What is the target, and what is being changed? The target is a DUF6129 domain-containing protein from Rhodocyclales, and the binder is a minibinder of 87 residues. Poses and binding outcomes here are all computed, none measured, so whether any design really binds is unknown.

Target sequence: MIEAALLAKVMGQVSSRPQIADDELVRHLRATFPGVHFSVCSDDDMPPKLPAAAGNDYCRLYYVDSGDHCLKLTTDAAAATGLVVALCDQDEP

Starting binder sequence: HQRQQQQRQQRKLLKKLIRAPLLPIAEQLQKENPKLKPTDVAISFDDIDEIIRENDLEKYPDDEDTAYLLAAIKIYELFEELQQQQQ

Co-folded model of the target and the binder:
Amino acid sequence: MIEAALLAKVMGQVSSRPQIADDELVRHLRATFPGVHFSVCSDDDMPPKLPAAAGNDYCRLYYVDSGDHCLKLTTDAAAATGLVVALCDQDEP
Amino acid sequence: HQRQQQQRQQRKLLKKLIRAPLLPIAEQLQKENPKLKPTDVAISFDDIDEIIRENDLEKYPDDEDTAYLLAAIKIYELFEELQQQQQ
């Protein structure tokens, strides 16, 4: 079960760190929100027809269900155990 | 940002390389479960670990969960692609 309030908090953490490396971001998110599965990728890695759970200018968030030693992408917040943070490309000077 | 660019390039390469070993899995899932939606398609960590080992892919992502994610994305896309070919 992933609540809407968690989505907003995760997006806030991403937007406050626009130049963080991907591996540093995922470690930060795991430390900040223990018990939630996190993974990071680029927004263009995600299937185009899969609806995001949330998004802002910096990222799109997607639900994952990581139960039973398996991983699947889901749109069901009640079944979700974690999030994909799909980072939107930002031009960095 | 050079490290960040290298990480993104390695993820793109890994996603390309896992298509071939994932395709037969997706084909069998669709054959056995033709009503399954792409959002119901799961891949086991054991299958992903085996694919990574058998194809010498351990060197690509820093983070183990990234490899699992990319495999889940690819199997989703393959299953979706195969269903479209049947319509």

How does the starting design sit? Binder helix 1 lays R3, R8, R11, K12 and K15 along target acids that include D22, D23, D44, D45 and D89. A loop and the start of helix 2 bring I43 and F45 to target residues 69-71. Helix 3 places L69, A72, I73 and Y76 over a greasier surface, including target C41, M46, P47, L71 and V84. Nearby, binder D63 and D65 pair with target R30. Each mutant below is compared with the running best, which at first is this design.

The first mutant carries R8->M, F45->T and Y76->L. R8 forms salt bridges with target D22 and D89. F45 lies against H69, C70 and L71 and pairs backbone to backbone with H69. Y76, in helix 3, covers P47, L50 and L73. Is this set expected to increase the affinity of the binder for the target?

Result: No; a large decrease is expected, and the starting design stays the running best. The predicted pose is too uncertain to say where the new side chains rest. A likely reason is that the set removes a charge and two aromatic rings from the interface at once.

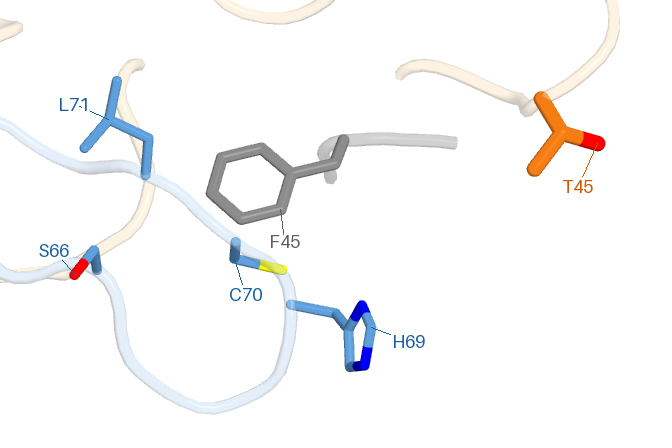
F45->T laid onto the starting design's pose, near target S66, H69, C70 and L71, with the old side chain gray, the new one orange and the target blue. Each close-up shows one of several predicted models, with close polar atoms joined by dashes; the description keeps to bonds found in a majority of the models.

What about F45->Y, D65->P and Y76->V together? F45 and Y76 have the contacts just described, while D65, in helix 3, forms a salt bridge with target R30 and rests on H37. Does this variant bind the target more tightly than the running best does, by prediction?

Result: No, less tightly, so the running best is unchanged. Y45 keeps all of F45's contacts and adds D68. P65 has only faint contacts, with R30 among them, and V76 keeps P47 but loses L50 and L73. The likely cost is the lost charge pair at 65 and the smaller side chain at 76, which this mutant cannot separate.

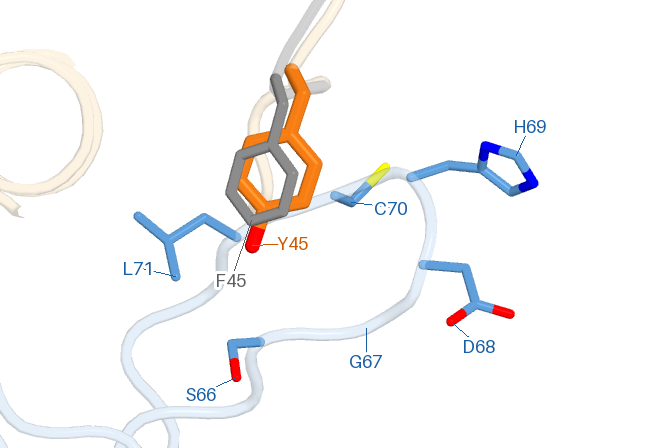
F45->Y beside target S66, G67, D68, H69, C70 and L71.

The next replacements are R3->H, T39->F and E80->Q. R3 forms salt bridges with target D23 and E24. T39, in a loop, grazes L50 and residues 72-75, and E80, in helix 3, grazes K49. How does this variant stack up against the running best on predicted binding?

Result: Far behind it, and the running best stays. With no reliable pose, the new contacts cannot be read. Histidine usually carries less positive charge than arginine, which may weaken the pull toward D23 and E24, but the other two replacements could matter as much.

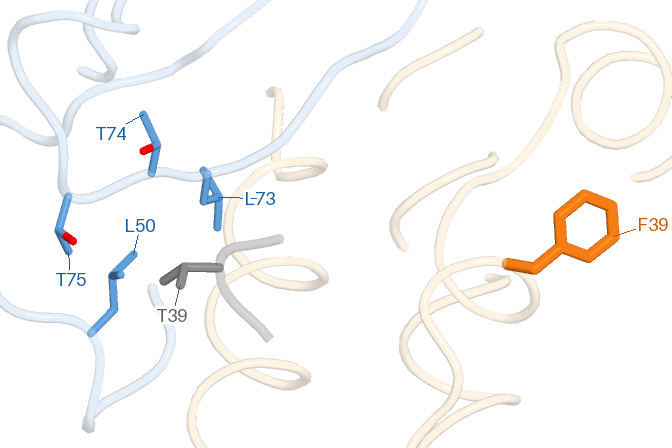
T39->F laid onto the starting design's pose, near target L50, L73, T74 and T75.

Now take Q4->R, L70->M and Q84->E. Q4, in helix 1, hydrogen-bonds to D22 and to the backbone of I20. L70 and Q84, both in helix 3, lightly touch D45 and K49. Is this set expected to increase the affinity of the binder for the target?

Result: Yes, an increase is expected, and all three replacements carry forward into a new running best. R4 forms a salt bridge with D22 and a hydrogen bond to the backbone of P18, M70 rests against D45, and E84 forms a salt bridge with K49. Two added pairs of opposite charges probably help, though the three shares are unknown.

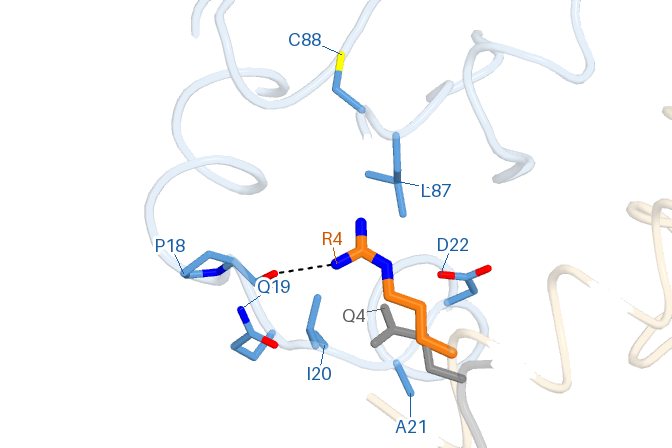
Q4->R beside target P18, Q19, I20, A21, D22, L87 and C88.

Consider R3->N, F45->M and I73->Y. R3 still bridges D23 and E24, F45 still covers H69, C70 and L71, and I73, in helix 3, sits against D45, M46 and P47. In the model, does this variant bind the target more tightly than the running best does?

Result: No, far less tightly, so nothing carries forward. N3 holds no steady contact. M45 keeps F45's contacts, while Y73 shifts to M46 and target L73. K12 also loses its salt bridges with D44 and D45. The loss of charge pairing along helix 1 is a plausible reason, but the set doesn't isolate it.

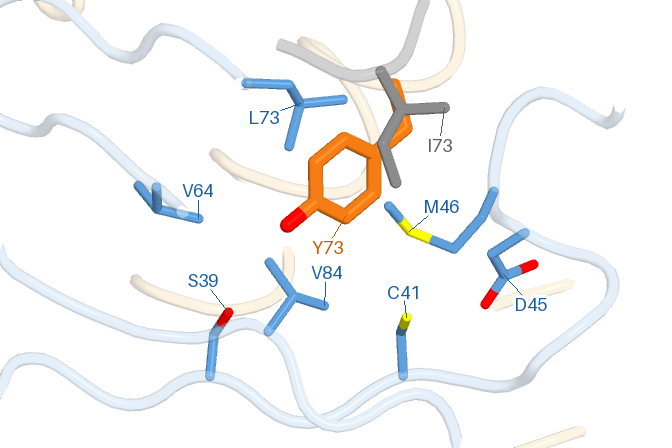
I73->Y beside target S39, C41, D45, M46, V64, L73 and V84.

What do L69->W, E77->K and E80->Q do? All three sit in helix 3: L69 against C41 and V84, E77 against P47, E80 against K49. How does this variant stack up against the running best on predicted binding?

Result: Far behind it; the running best holds. W69 spreads over S39, V64, L71 and V84 but leaves C41. K77 hydrogen-bonds to the backbone of D45, and Q80 only brushes its surroundings. K15 gains a salt bridge with D45 as K12 loses its own with D44 and D45. The bulk of tryptophan may be hard to fit here.

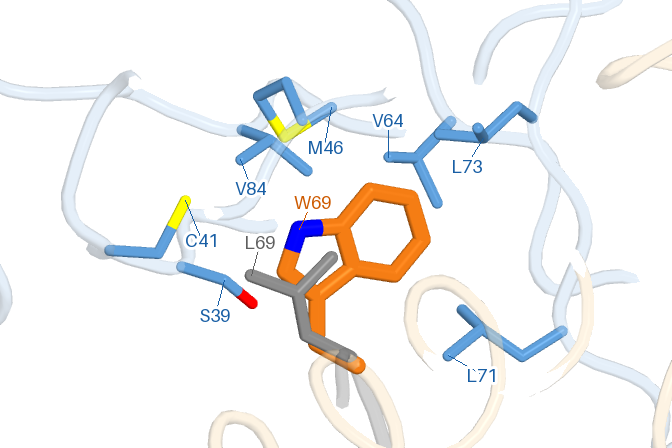
L69->W beside target S39, C41, M46, V64, L71, L73 and V84.

Next come A72->S and E77->D, both in helix 3. A72 rests on target L71, and E77 on P47. Is this pair expected to increase the affinity of the binder for the target?

Result: No; a decrease is expected, and neither replacement is kept. S72 hydrogen-bonds to the backbone of L71, and D77 still lies on P47. Nearby, I43 loses its backbone pairing with L71. A polar serine may suit this greasy spot less well than alanine.

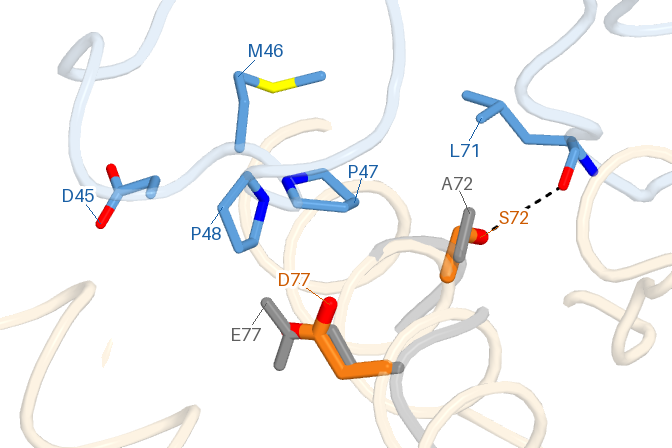
E77->D and A72->S beside target D45, M46, P47, P48 and L71.

Now F45->L, D65->N and Y68->K. F45 has its usual place on residues 69-71, D65 bridges R30 and hydrogen-bonds to H37, and Y68, in helix 3, grazes L71. Does this variant bind the target more tightly than the running best does, by prediction?

Result: No, about as tightly, so the running best stays. L45 keeps its backbone pairing and its hold on H69 and C70. N65 keeps H37 and adds a hydrogen bond to the backbone of F38, and K68 still grazes L71. D63 now bridges R30, which may offset the charge lost at 65.

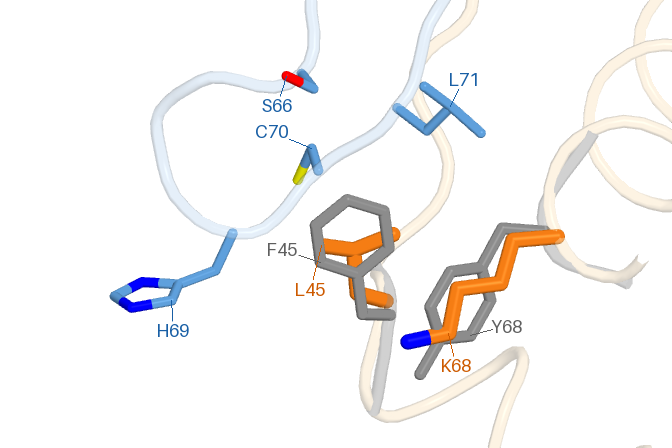
F45->L and Y68->K beside target S66, H69, C70 and L71.

How about T39->V with I73->L? T39 lightly touches L50 and residues 72-75, and I73 lies on D45, M46 and P47. How does this variant stack up against the running best on predicted binding?

Result: Behind it, with nothing carried forward. V39 still makes only light contact. Binder L73 reaches D45, M46 and target L73 but not P47. R11 loses its salt bridge with D45, although D63 gains one with R30. The lost charge pair may contribute.

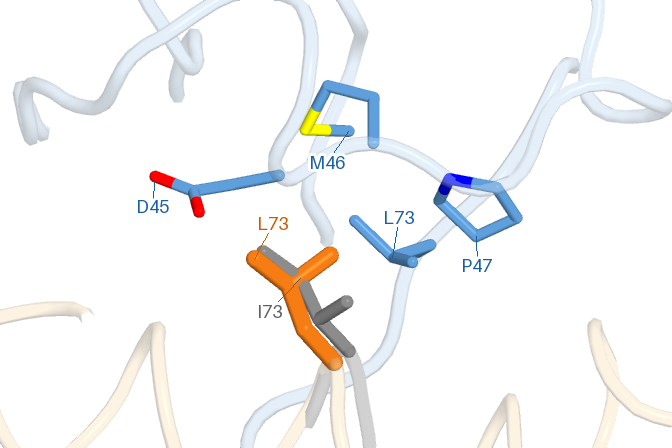
I73->L beside target D45, M46, P47 and L73.

The next mutant has H1->S and Q5->R. H1, at the loose front end of the binder, grazes Q19, and Q5, in helix 1, has no steady contact. Is this pair expected to increase the affinity of the binder for the target?

Result: Yes, an increase is expected, and both replacements join the running best. S1 lightly touches Q19 and D91, while R5 still has no steady contact. These contacts don't explain the gain.

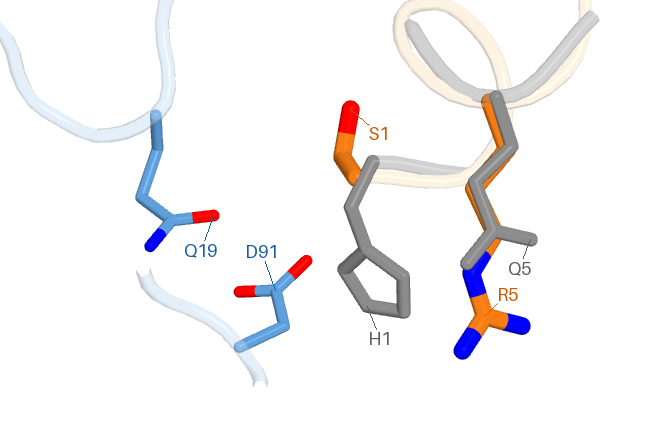
H1->S and Q5->R beside target Q19 and D91.

Then R8->Q, A72->D and I73->L. R8 now bridges D89 and rests on S42, A72 sits on L71, and I73 covers D45, M46 and P47. In the model, does this variant bind the target more tightly than the running best does?

Result: No, less tightly; the running best stands. Q8 only skims D22 and S42, while D72 and binder L73 keep their predecessors' contacts. R11 loses its bridge to D45, and I43 its backbone pairing with L71. A charged aspartate against greasy L71 is a likely poor match.

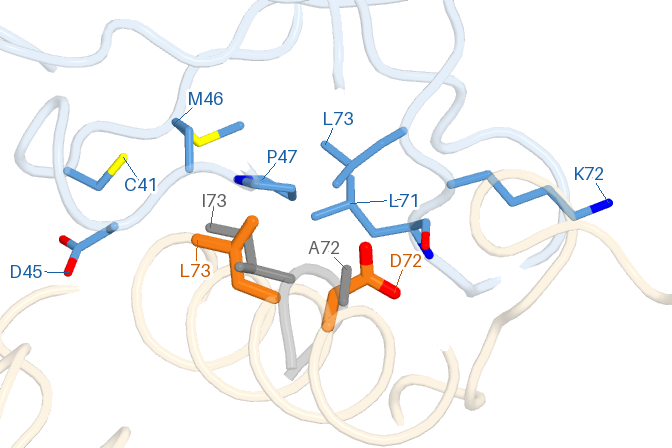
I73->L and A72->D beside target C41, D45, M46, P47, L71, K72 and L73.

What of N33->D, in a loop, and A67->P, in helix 3? Neither original residue has a steady contact with the target. How does this variant stack up against the running best on predicted binding?

Result: Behind it, so both are dropped. The new residues don't touch the target either, but I43 loses its backbone pairing with L71. Proline often disturbs a helix, which may be part of the cause.

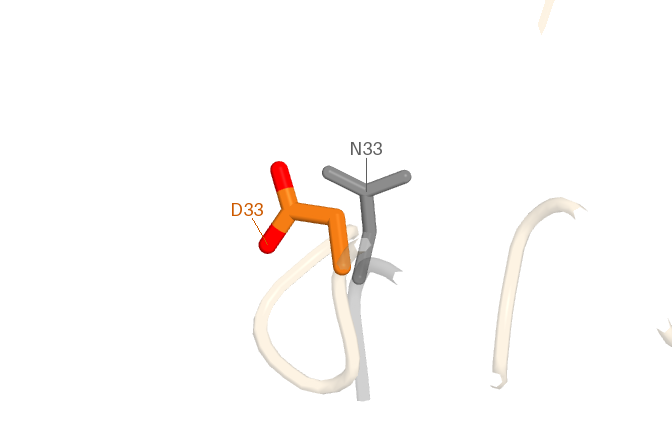
N33->D, with no target residue close enough to be drawn.

Now S1->Q and F45->K. S1 grazes Q19 and D91, and F45 covers H69, C70 and L71. Is this pair expected to increase the affinity of the binder for the target?

Result: No; a decrease is expected, and the running best is unchanged. K45 hydrogen-bonds to S66 and to the backbone of G67 and keeps the backbone pairing with H69, but leaves L71. Q1 touches only Q19. The new polar contacts probably don't repay the lost aromatic cover.

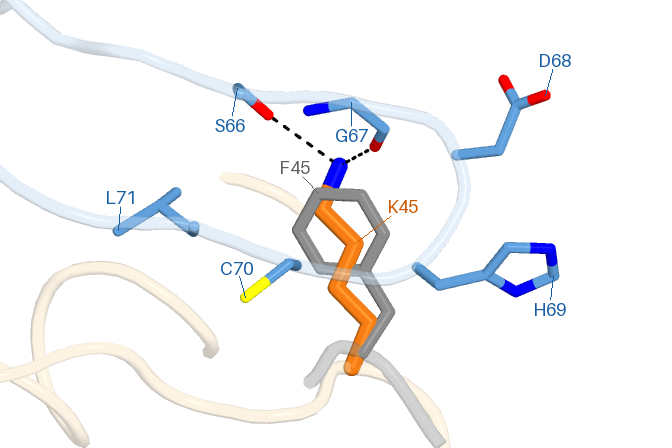
F45->K beside target S66, G67, D68, H69, C70 and L71.

Consider R4->K and R8->A, both in helix 1. R4 bridges D22 and hydrogen-bonds to the backbone of P18 and I20, while R8 bridges D89 and rests on S42. Does this variant bind the target more tightly than the running best does, by prediction?

Result: No, about as tightly, so the running best stays. K4 keeps the bridge to D22 and lies against I20 and A21. A8 merely grazes S42. The positive charge kept at 4 may be what matters most here.

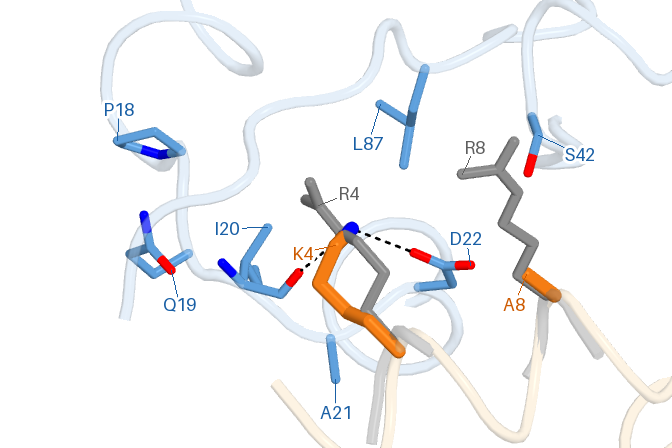
R4->K and R8->A beside target P18, Q19, I20, A21, D22, S42 and L87.

Next, R11->N and M70->N. R11, in helix 1, bridges D22 and D45, hydrogen-bonds to S42 and rests on C41. M70, in helix 3, lies on D45. How does this variant stack up against the running best on predicted binding?

Result: Behind it, and neither replacement is kept. Neither asparagine holds a steady contact, and Q7 loses its hydrogen bonds to D23 and the backbone of D22. Short, neutral asparagine likely cannot replace arginine's charge and reach.

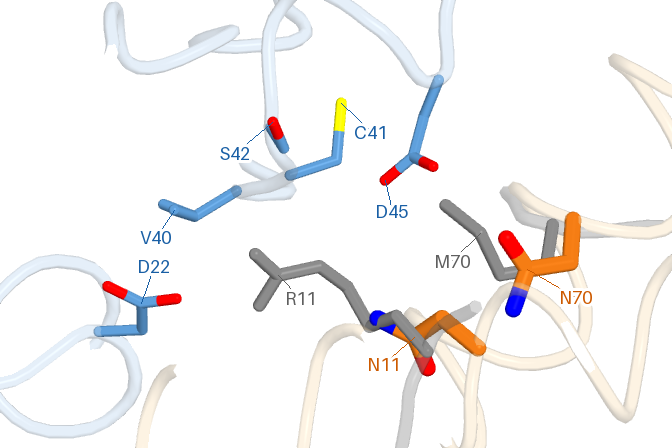
R11->N and M70->N beside target D22, V40, C41, S42 and D45.

And Y68->R, L69->H and E84->R, all in helix 3? Y68 grazes L71, L69 covers S39, C41 and V84, and E84 bridges K49. Is this set expected to increase the affinity of the binder for the target?

Result: No; a decrease is expected, and the running best stands. H69 hydrogen-bonds to S39 and touches V64, L71 and V84 but leaves C41. R68 still grazes L71, and R84 has no steady contact. Arginine has the same charge as K49, so losing that salt bridge is a likely cost.

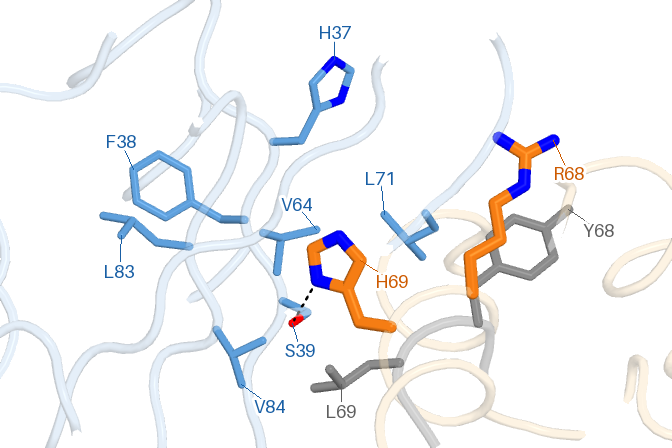
L69->H and Y68->R beside target H37, F38, S39, V64, L71, L83 and V84.

Which design ends up best? It is the one carrying Q4->R, L70->M, Q84->E, H1->S and Q5->R, predicted to bind far better than the starting design.

Final binder sequence: SQRRRQQRQQRKLLKKLIRAPLLPIAEQLQKENPKLKPTDVAISFDDIDEIIRENDLEKYPDDEDTAYLMAAIKIYELFEELQEQQQ

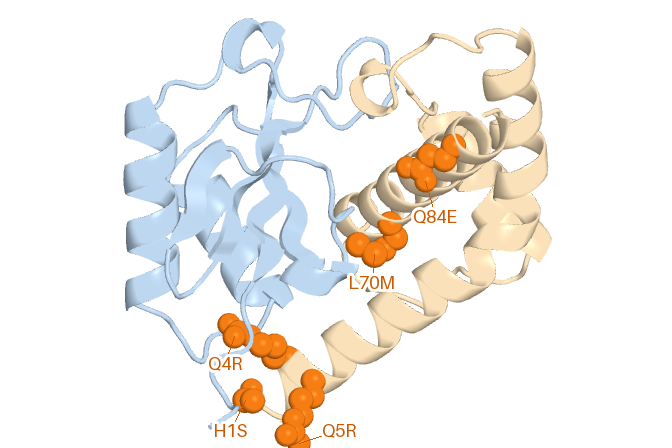
The whole final complex, target pale blue and binder pale orange, with the side chains that differ from the start as orange spheres.

What does this target want from a binder? The predictions favor positive side chains on helix 1 facing the target's acids: arginine at 3 and 11, and arginine or lysine at 4. K12 and K15 contact acids too but are never replaced. Position 8 looks more forgiving, since alanine there holds level alongside K4.

Position 45 favors a greasy side chain. Phenylalanine serves well and leucine holds level in its set, while threonine, tyrosine, methionine and lysine appear only in weaker ones. Helix 3 favors L69, A72, I73 and Y76 as they are: every replacement tried there falls in a weaker set. Acids suit the spots near the target's basic residues, with E84 by K49 and D63 and D65 by R30, though asparagine at 65 is tolerated in one set.

What is best avoided? The predictions speak against removing charge at 3 or 11, placing polar or bulky groups at 69 or 72, and putting proline at 65 or 67. Because replacements always come in groups, these are leanings rather than proven single effects, and the gain with S1 and R5 remains unexplained.